Engineer: A phenylalanine flanked by proline and valine marks a loop at the binding site on our target, the ribosome maturation factor RimM from Paracholeplasma. The target sequence is MSYEIGRMINTHGIRGEVKVKTDSDFDRFVVGKTVYLFDKEEKREFTIKAVRKFNQGLIIKFQGIDDINDIEYLKGSLIYTDEKPVLKEDEYHYKDLIGLNVYNKNNELIGIVNDVMDVPQGHLLQVKTSEKMVLIPFVSAFIKEINDQSIKIEEIEGLL

The starting minibinder, our first reference, is SPRVKRPRNNEFLRRLLRFLLRLRRRAGGFRNPEEAKQFLKPFFEDDPDFDPDDERFFDTLFEFFFQLASNPAFIRAMLRAVSQ

Structure prediction before any mutation:
């Protein structure tokens, strides 16, 4: 299975380093791990030799790639891994939250997750209830339990 | 972002609460779009994904933030949560 983890946005210097944009998680770009990019339809595999932060992204060195001419042709390509994503505790895929049933502490159905809204440094769940859309901060103070079918919340007086 | 975190610390919640309390003091709304944009900017300035020219972003989130800020029970719940 193929998992998209970033994009090579440009080269860095002339010795084969690359600039990479990612969704900010260094867990996927680890020294010694293998990633691949596509030259059109041809898979090109690379093992990571070094990773460092640079502005809002990463600078990556691949093993055996010591010249810009050996990597420049992949500028703009997406970066993939075969490693299944390992979510940390309290991490969830955005798409896996959409459509979950939302229950209160008494196991009464409140609504369904309609969307997850990105805001600075966090997220809000948009929950469709019988009467209206409501927003619930996606923090453990309000979101108590999550599984692959449902969410249990701390019910907020006056919000529902 | 394809990944969504549920933090256990209160930093996001405190930042959101401070913003909503400021917004609540603006009950009655803004006189024009530029005034609303200037009010929102400090909340978003350190967000690397922030696009100050995305008018749909401001319209969508601003309405929801006003609804939250105008709900006293929600504000009380947030105050209790950040004090834990």
């Amino acid at each position: 299975m193929s998992y998209e983890i970033g994009r090579m946005i440009n080269t860095h210097g002339i010795r084969g380093e690359v600039k990479v944009k990612t969704d900010s998680d260094f867990d996927r770009f680890v020294v010694g791990k293998t990633v691949y990019l596509f030259d059109k339809e041809e898979k090109r595999e690379f093992t990571i030799k070094a990773v460092r932060k640079f502005n809002q992204g990463l600078i990556i060195k691949f093993q055996g790639i010591d010249d810009i001419n050996d990597i420049e042709y992949l500028k703009g390509s997406l970066i993939y891994t075969d490693e299944k994503p390992v979510l940390k505790e309290d991490e969830y895929h955005y798409k896996d939250l959409i459509g979950l049933n939302v229950y209160n502490k008494n196991n009464e159905l409140i609504g369904i997750v309609n969307d997850v809204m990105d805001v600075p440094q966090g997220h809000l769940l948009q929950v469709k209830t019988s009467e209206k859309m409501v927003l619930i901060p996606f923090v453990s103070a309000f979101i108590k339990e999550i599984n692959d079918q449902s969410i249990k919340i701390e019910e907020i007086e006056g919000l529902l | 972002s394809p990944r969504v975190k549920r933090p256990r610390n209160n930093e996001f919640l405190r930042r959101l609460l401070r913003f909503l309390l400021r917004l609540r003091r603006r009950a009655g709304g803004f006189r024009n779009p530029e005034e609303a944009k200037q009010f929102l900017k400090p909340f978003f300035e350190d967000d690397p994904d922030f696009d100050p020219d995305d008018e749909r972003f401001f319209d969508t989130l601003f309405e929801f933030f006003f609804q939250l800020a105008s709900n006293p029970a929600f504000i009380r719940a947030m105050l209790r949560a950040v004090s834990q």

Analyst: Structures and outcomes here are all computed, with no assay behind them. Substituted residues are the binder's, and the partners they contact are the target's.

Engineer: What about alanine in place of Arg8, in the N-terminal loop, and isoleucine in place of Phe43, in helix 2?

Analyst: The predicted effect is negative. Ile43 still meets Pro120, but alanine loses arginine's salt bridges to Glu89 and Asp90, a plausible cost.

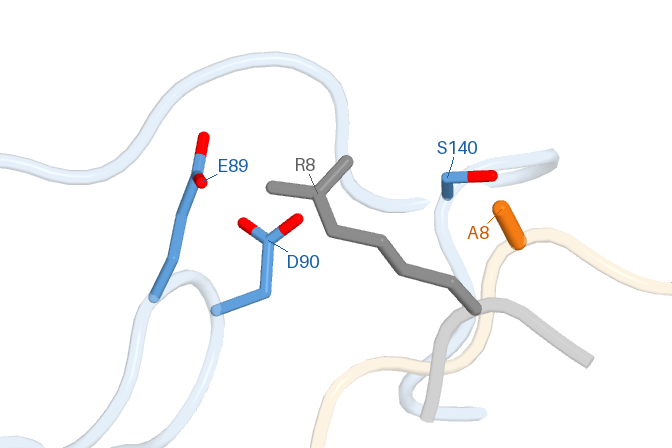
Alanine in place of Arg8 near Glu89, Asp90 and Ser140, with the old side chain gray, the new orange and target residues blue. These views use one predicted model apiece and draw its polar contacts as dashes; only those that persist from model to model count as bonds in the text.

Engineer: Isoleucine in place of Pro2, Arg6 and nothing else in that loop, plus valine in place of Ile75?

Analyst: That is a poorer predicted binder. Ile6 gains Tyr92 but gives up arginine's salt bridge to Asp90 and hydrogen bonds to the Ile143 and Lys144 backbone. Ile2 only keeps the backbone bond to Tyr94, and position 75 has no stable partner.

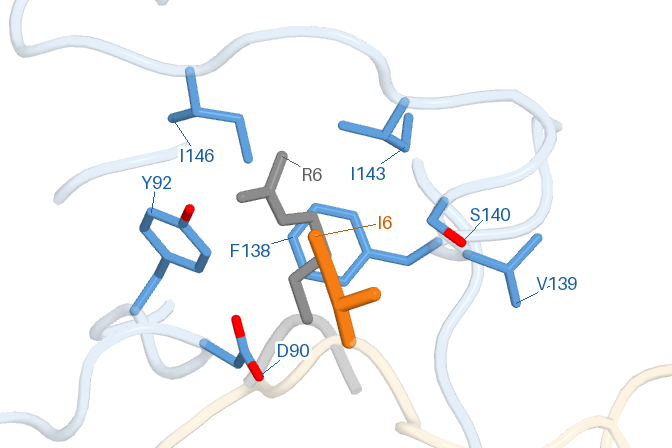
Isoleucine in place of Arg6, near Asp90, Tyr92 and Phe138.

Engineer: Phenylalanine in place of Pro2, isoleucine in place of Arg6, and histidine in place of Ala77, in helix 4?

Analyst: These are predicted to improve binding, and become the reference. Phe2 adds contact with Ser24 and His93. Where alanine hardly reached, His77 lies against Phe142, Glu154 and Ile156 and hydrogen-bonds to the Ala141 backbone. Ile6 also appears in the previous design, so the other two probably make the difference.

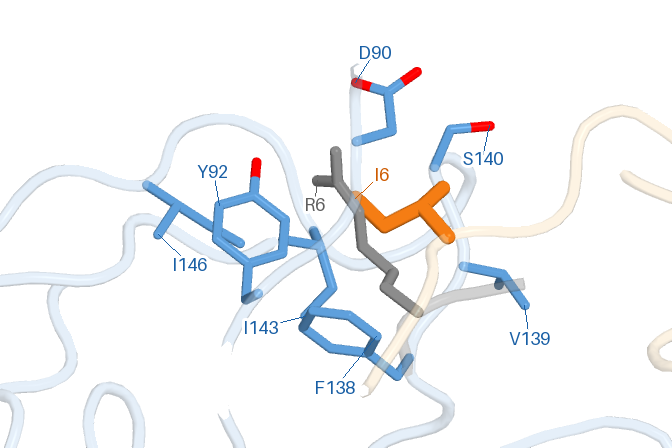
Isoleucine in place of Arg6, beside Tyr92, Phe138 and Val139.

Engineer: Leucine in place of Pro7, and leucine in place of Phe65, in helix 3?

Analyst: They are predicted to destabilize the complex greatly. Position 7 trades packing on Val139 for a backbone bond to Ser140. Leu65 only grazes Leu124, which the larger ring covered, so nonpolar contact thins in both places.

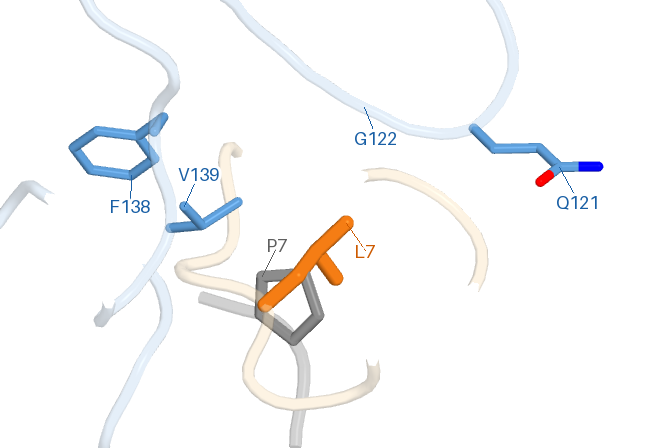
Leucine in place of Pro7, near Phe138 and Val139.

Engineer: Tyrosine in place of Arg8, and tryptophan in place of Asn71, in the loop before helix 4?

Analyst: The predicted effect is strongly negative. Arg8 paired with Glu89 and Asp90, and Asn71 bonded to the Glu157 backbone. Bulky rings may suit neither polar role, but the modelled pose is too uncertain to tell.

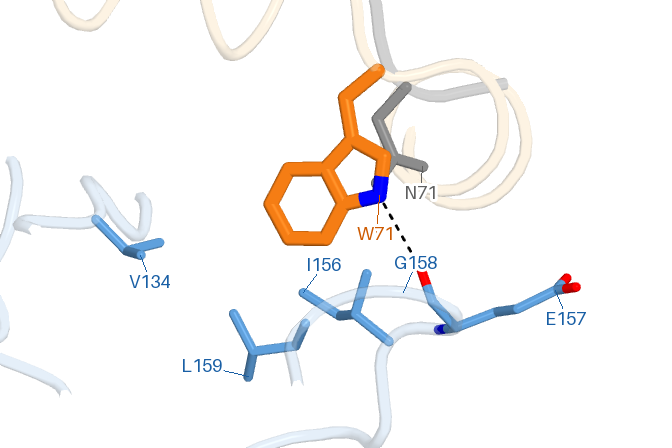
Tryptophan in place of Asn71, near Glu157 and Gly158.

Engineer: Phenylalanine in place of Arg3, tyrosine in place of Phe65, and glutamate in place of Ala73?

Analyst: This design is predicted to impair binding. Phe3 swaps salt bridges with Asp25 and Glu91 for packing on residues including Leu87 and His93, while the binder's Val4 loses Tyr94, Leu97 and Val116. Tyr65 leaves Leu124, perhaps because its hydroxyl suits that nonpolar surface poorly. Position 73 stays peripheral.

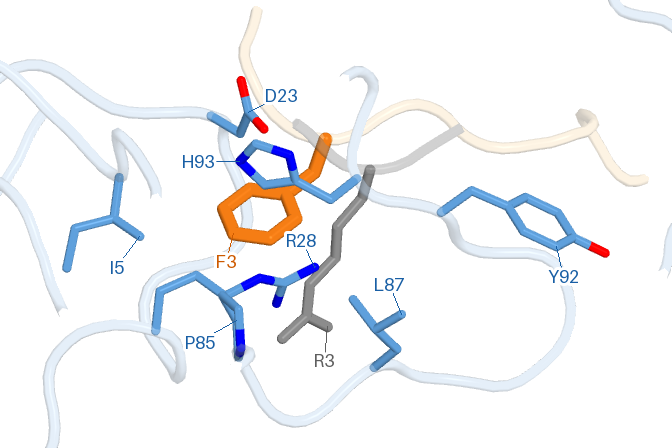
Phenylalanine in place of Arg3, near Arg28, Leu87 and His93.

Engineer: Threonine in place of Arg15, valine in place of Phe43, and lysine in place of Gln67, across the first three helices?

Analyst: It is a far poorer predicted binder. Arg15 and Phe43 only skimmed the target around Pro120, while Gln67 bonded to the Met133 backbone. With no reliable pose, the cause stays open.

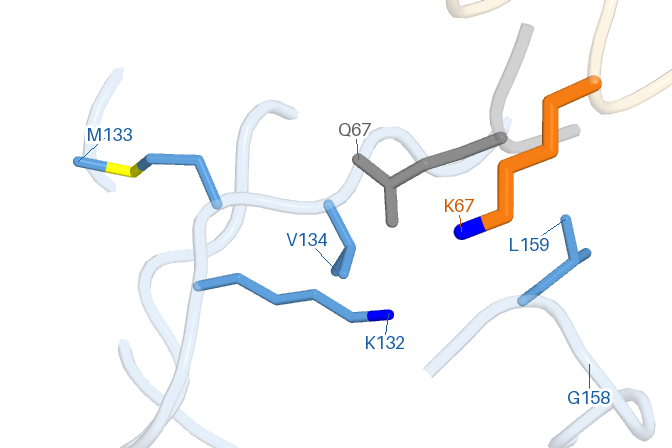
Lysine in place of Gln67, near Lys132 and Met133.

Engineer: Proline in place of Ile6, and leucine in place of Phe12, in helix 1?

Analyst: The predicted effect is about neutral, so the reference stands. Proline loses the backbone bond to Asp90 but reaches Ile143 and Ile146. The smaller Leu12 keeps Leu124 while losing Val119 and Val139. The pose shifts, and gains may offset losses.

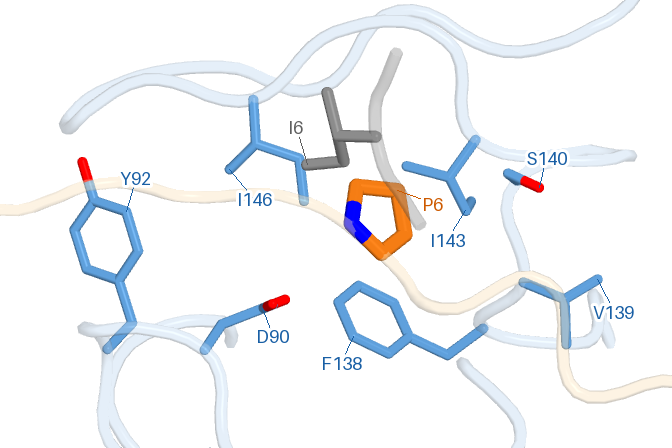
Proline in place of Ile6, near Phe138, Ile143 and Ile146.

Engineer: Phenylalanine in place of both Arg3 and Lys5?

Analyst: Predicted binding hardly changes. Phe3 rests on Tyr92 instead of forming salt bridges, and position 5 stays marginal. Those charge pairs seem dispensable here.

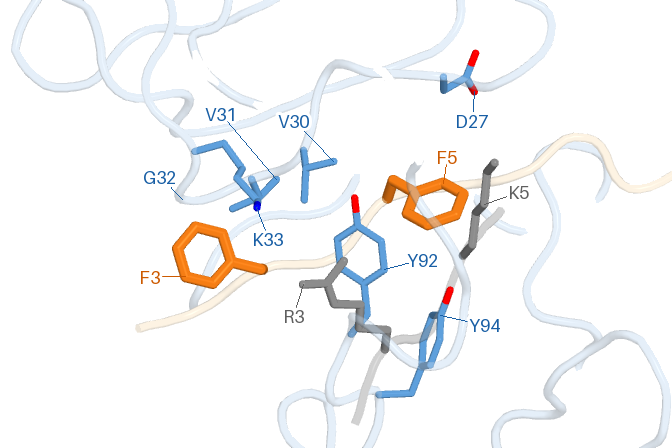
Phenylalanine in place of Arg3 and Lys5, near Tyr92 and Tyr94, with the old binder laid onto the new pose.

Engineer: Methionine in place of Phe2, and isoleucine in place of Lys5?

Analyst: Again the predicted effect is neutral. Met2 packs on Tyr94 instead of His93 and keeps the backbone bond, so a flexible nonpolar side chain apparently serves too. Ile5 makes little contact, like the lysine.

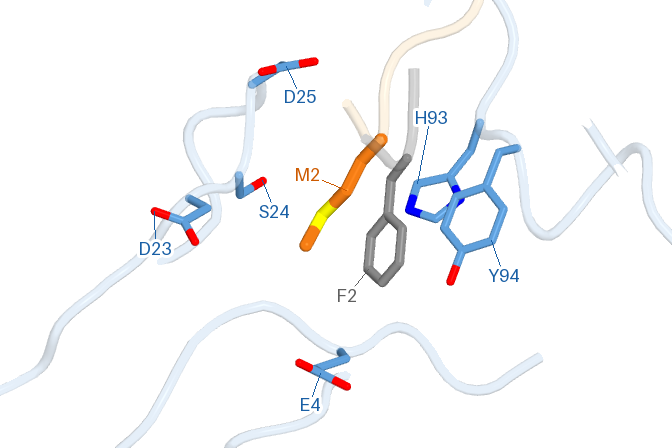
Methionine in place of Phe2, near Ser24, His93 and Tyr94.

Engineer: Leucine in place of Val4, and threonine in place of Glu11, in helix 1?

Analyst: The pair is predicted to stabilize the complex, and is now the reference. Leu4 keeps valine's partners, Tyr94, Leu97, Val116, His123 and Phe138, and its extra carbon may fill that pocket better. Position 11 only brushes Gln121 either way, though neither substitution is isolated.

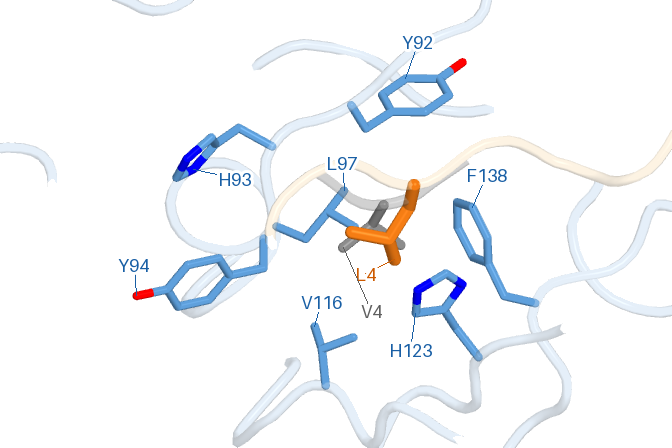
Leucine in place of Val4, among Tyr94, Leu97, Val116, His123 and Phe138.

Engineer: Arginine in place of Lys5, with methionine in place of Phe74 and isoleucine in place of Ala81, both in helix 4?

Analyst: They are predicted to impair binding severely. Arg5 pairs with Asp90 but nears the like-charged Lys88, and Ile81 gains Ala141. Met74 retains Phe142, Ile156 and Leu159 but loses Pro137, suggesting that this patch favors a broad ring.

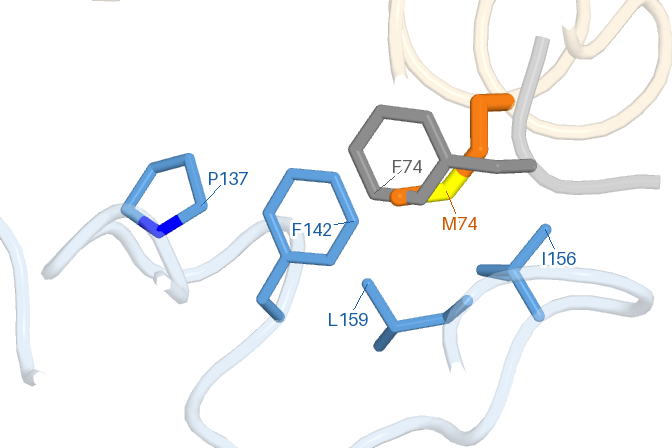
Methionine in place of Phe74, near Pro137, Phe142, Ile156 and Leu159.

Engineer: Glutamine in place of Phe74, and threonine in place of Ser83?

Analyst: That gives a much poorer predicted binder. Gln74 loses Pro137 and Phe142, and the pose moves. Position 83 stays off the target, so a polar amide on a hydrophobic patch is the likelier cause.

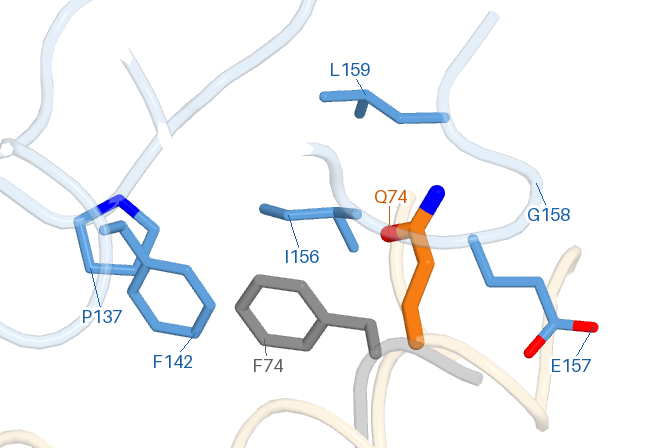
Glutamine in place of Phe74, near Pro137, Phe142 and Ile156.

Engineer: Valine in place of Leu4, and alanine in place of Pro7?

Analyst: The predicted effect is sharply negative. Valine touches the same pocket residues, possibly less snugly. Ala7 exchanges packing on Val139 for a backbone bond to Phe138. Either could contribute.

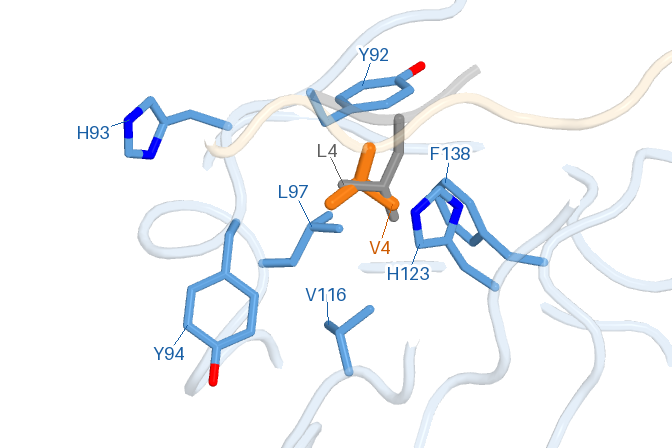
Valine in place of Leu4, among Tyr94, Leu97 and Phe138.

Engineer: Tyrosine in place of Arg8, and leucine in place of both Phe43 and Gln67?

Analyst: These are predicted to destabilize the complex considerably. Tyr8 rests on Ser140 without the Asp90 salt bridge, Leu43 loses Val119, and leucine's side chain cannot make glutamine's hydrogen bond to Met133.

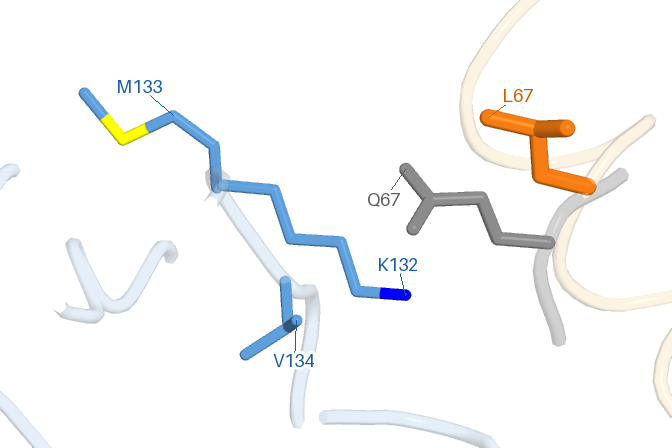
Leucine in place of Gln67, near Lys132, Met133 and Val134.

Engineer: Tyrosine in place of Lys5, and glutamine in place of Leu16, in helix 1?

Analyst: Predicted binding is greatly impaired. Lys5 lay against Asp90, and Leu16 against Pro137. A polar group may disrupt the latter nonpolar contact, but no dependable pose emerges to confirm it.

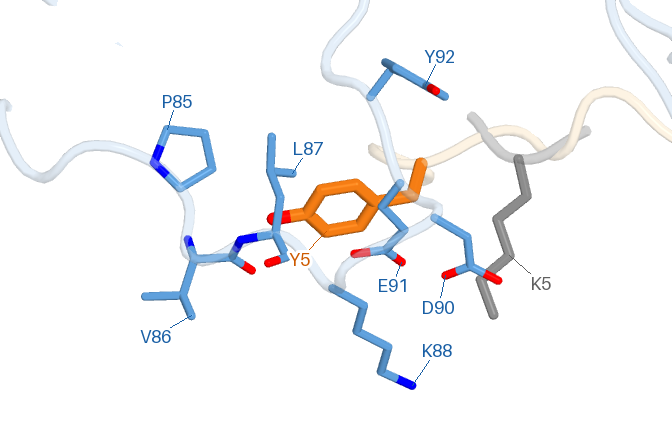
Tyrosine in place of Lys5, near Asp90 and Glu91, with the variant laid onto the earlier design's pose.

Engineer: Valine in place of Thr60 and tyrosine in place of Phe62, in helix 3, with leucine in place of Val82?

Analyst: The predicted effect is negative. None of these positions steadily touches the target, before or after. The binder's Phe2 loses His93 and Tyr94, but local contacts do not explain why.

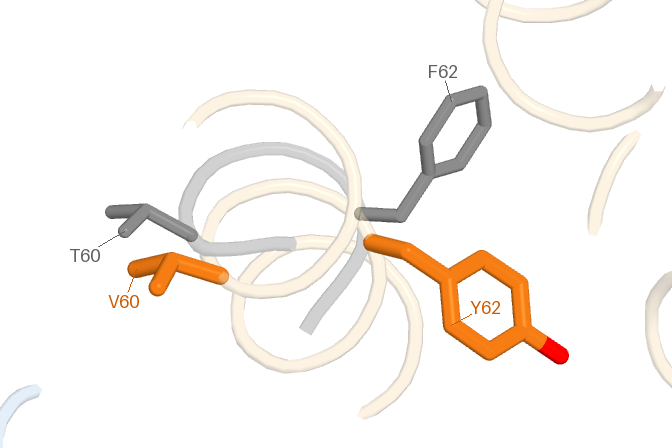
Valine in place of Thr60 and tyrosine in place of Phe62, with no target residue close enough to draw.

Engineer: Arginine in place of Lys5, alanine in place of Pro7, and leucine in place of Val82?

Analyst: Predicted binding is about unchanged. Arg5 pairs with Asp90 as the binder's Arg8 lets go, Ala7 trades Val139 for a backbone bond to Ser140, and Leu82 remains off the target. All three are tolerated together, which hints that their companions caused the earlier losses.

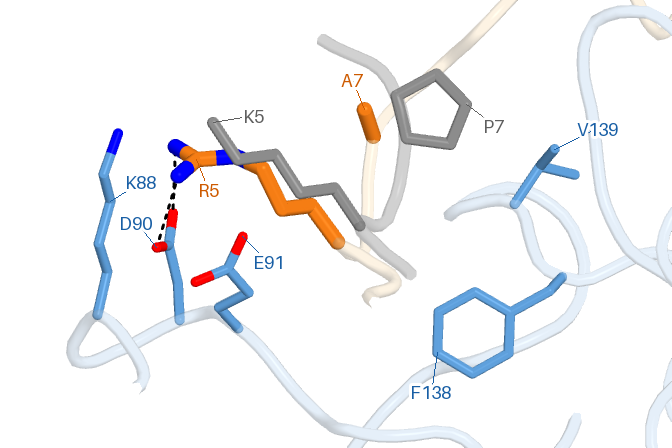
Arginine in place of Lys5 and alanine in place of Pro7, near Lys88, Asp90 and Val139.

Engineer: Which design is best overall, and what does this target want?

Analyst: The reference carrying Phe2, Leu4, Ile6, Thr11 and His77 is a far better predicted binder than the start. Its sequence is SFRLKIPRNNTFLRRLLRFLLRLRRRAGGFRNPEEAKQFLKPFFEDDPDFDPDDERFFDTLFEFFFQLASNPAFIRHMLRAVSQ

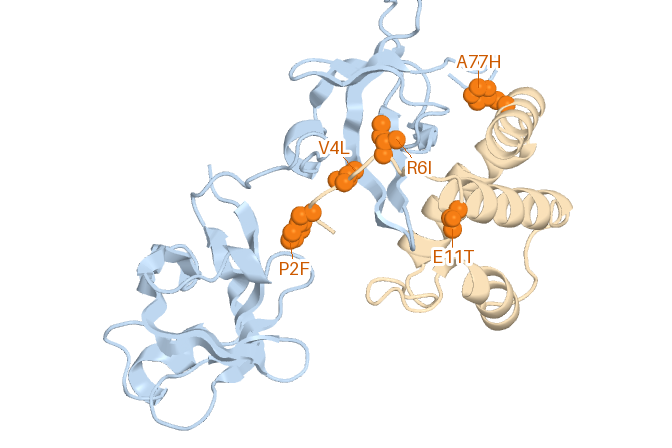
The final complex, with the target pale blue, the binder pale orange and side chains that differ from the start as orange spheres.

Analyst: The predictions favor an N-terminal loop with backbone bonds to the target's Tyr92 and Tyr94, phenylalanine or methionine at binder position 2, leucine in the pocket at 4, and a nonpolar residue at 6. On the helices, they favor hydrophobic side chains at 12 and 16, Phe65 against Leu124, Phe74 against Pro137 and Phe142, and histidine at 77. Gln67 and Asn71 supply hydrogen bonds to the target backbone, while individual salt bridges appear more negotiable. Although substitutions come in groups, the pattern argues against shrinking residues 4, 43, 65 or 74, or adding polar groups at 16, 65 or 74.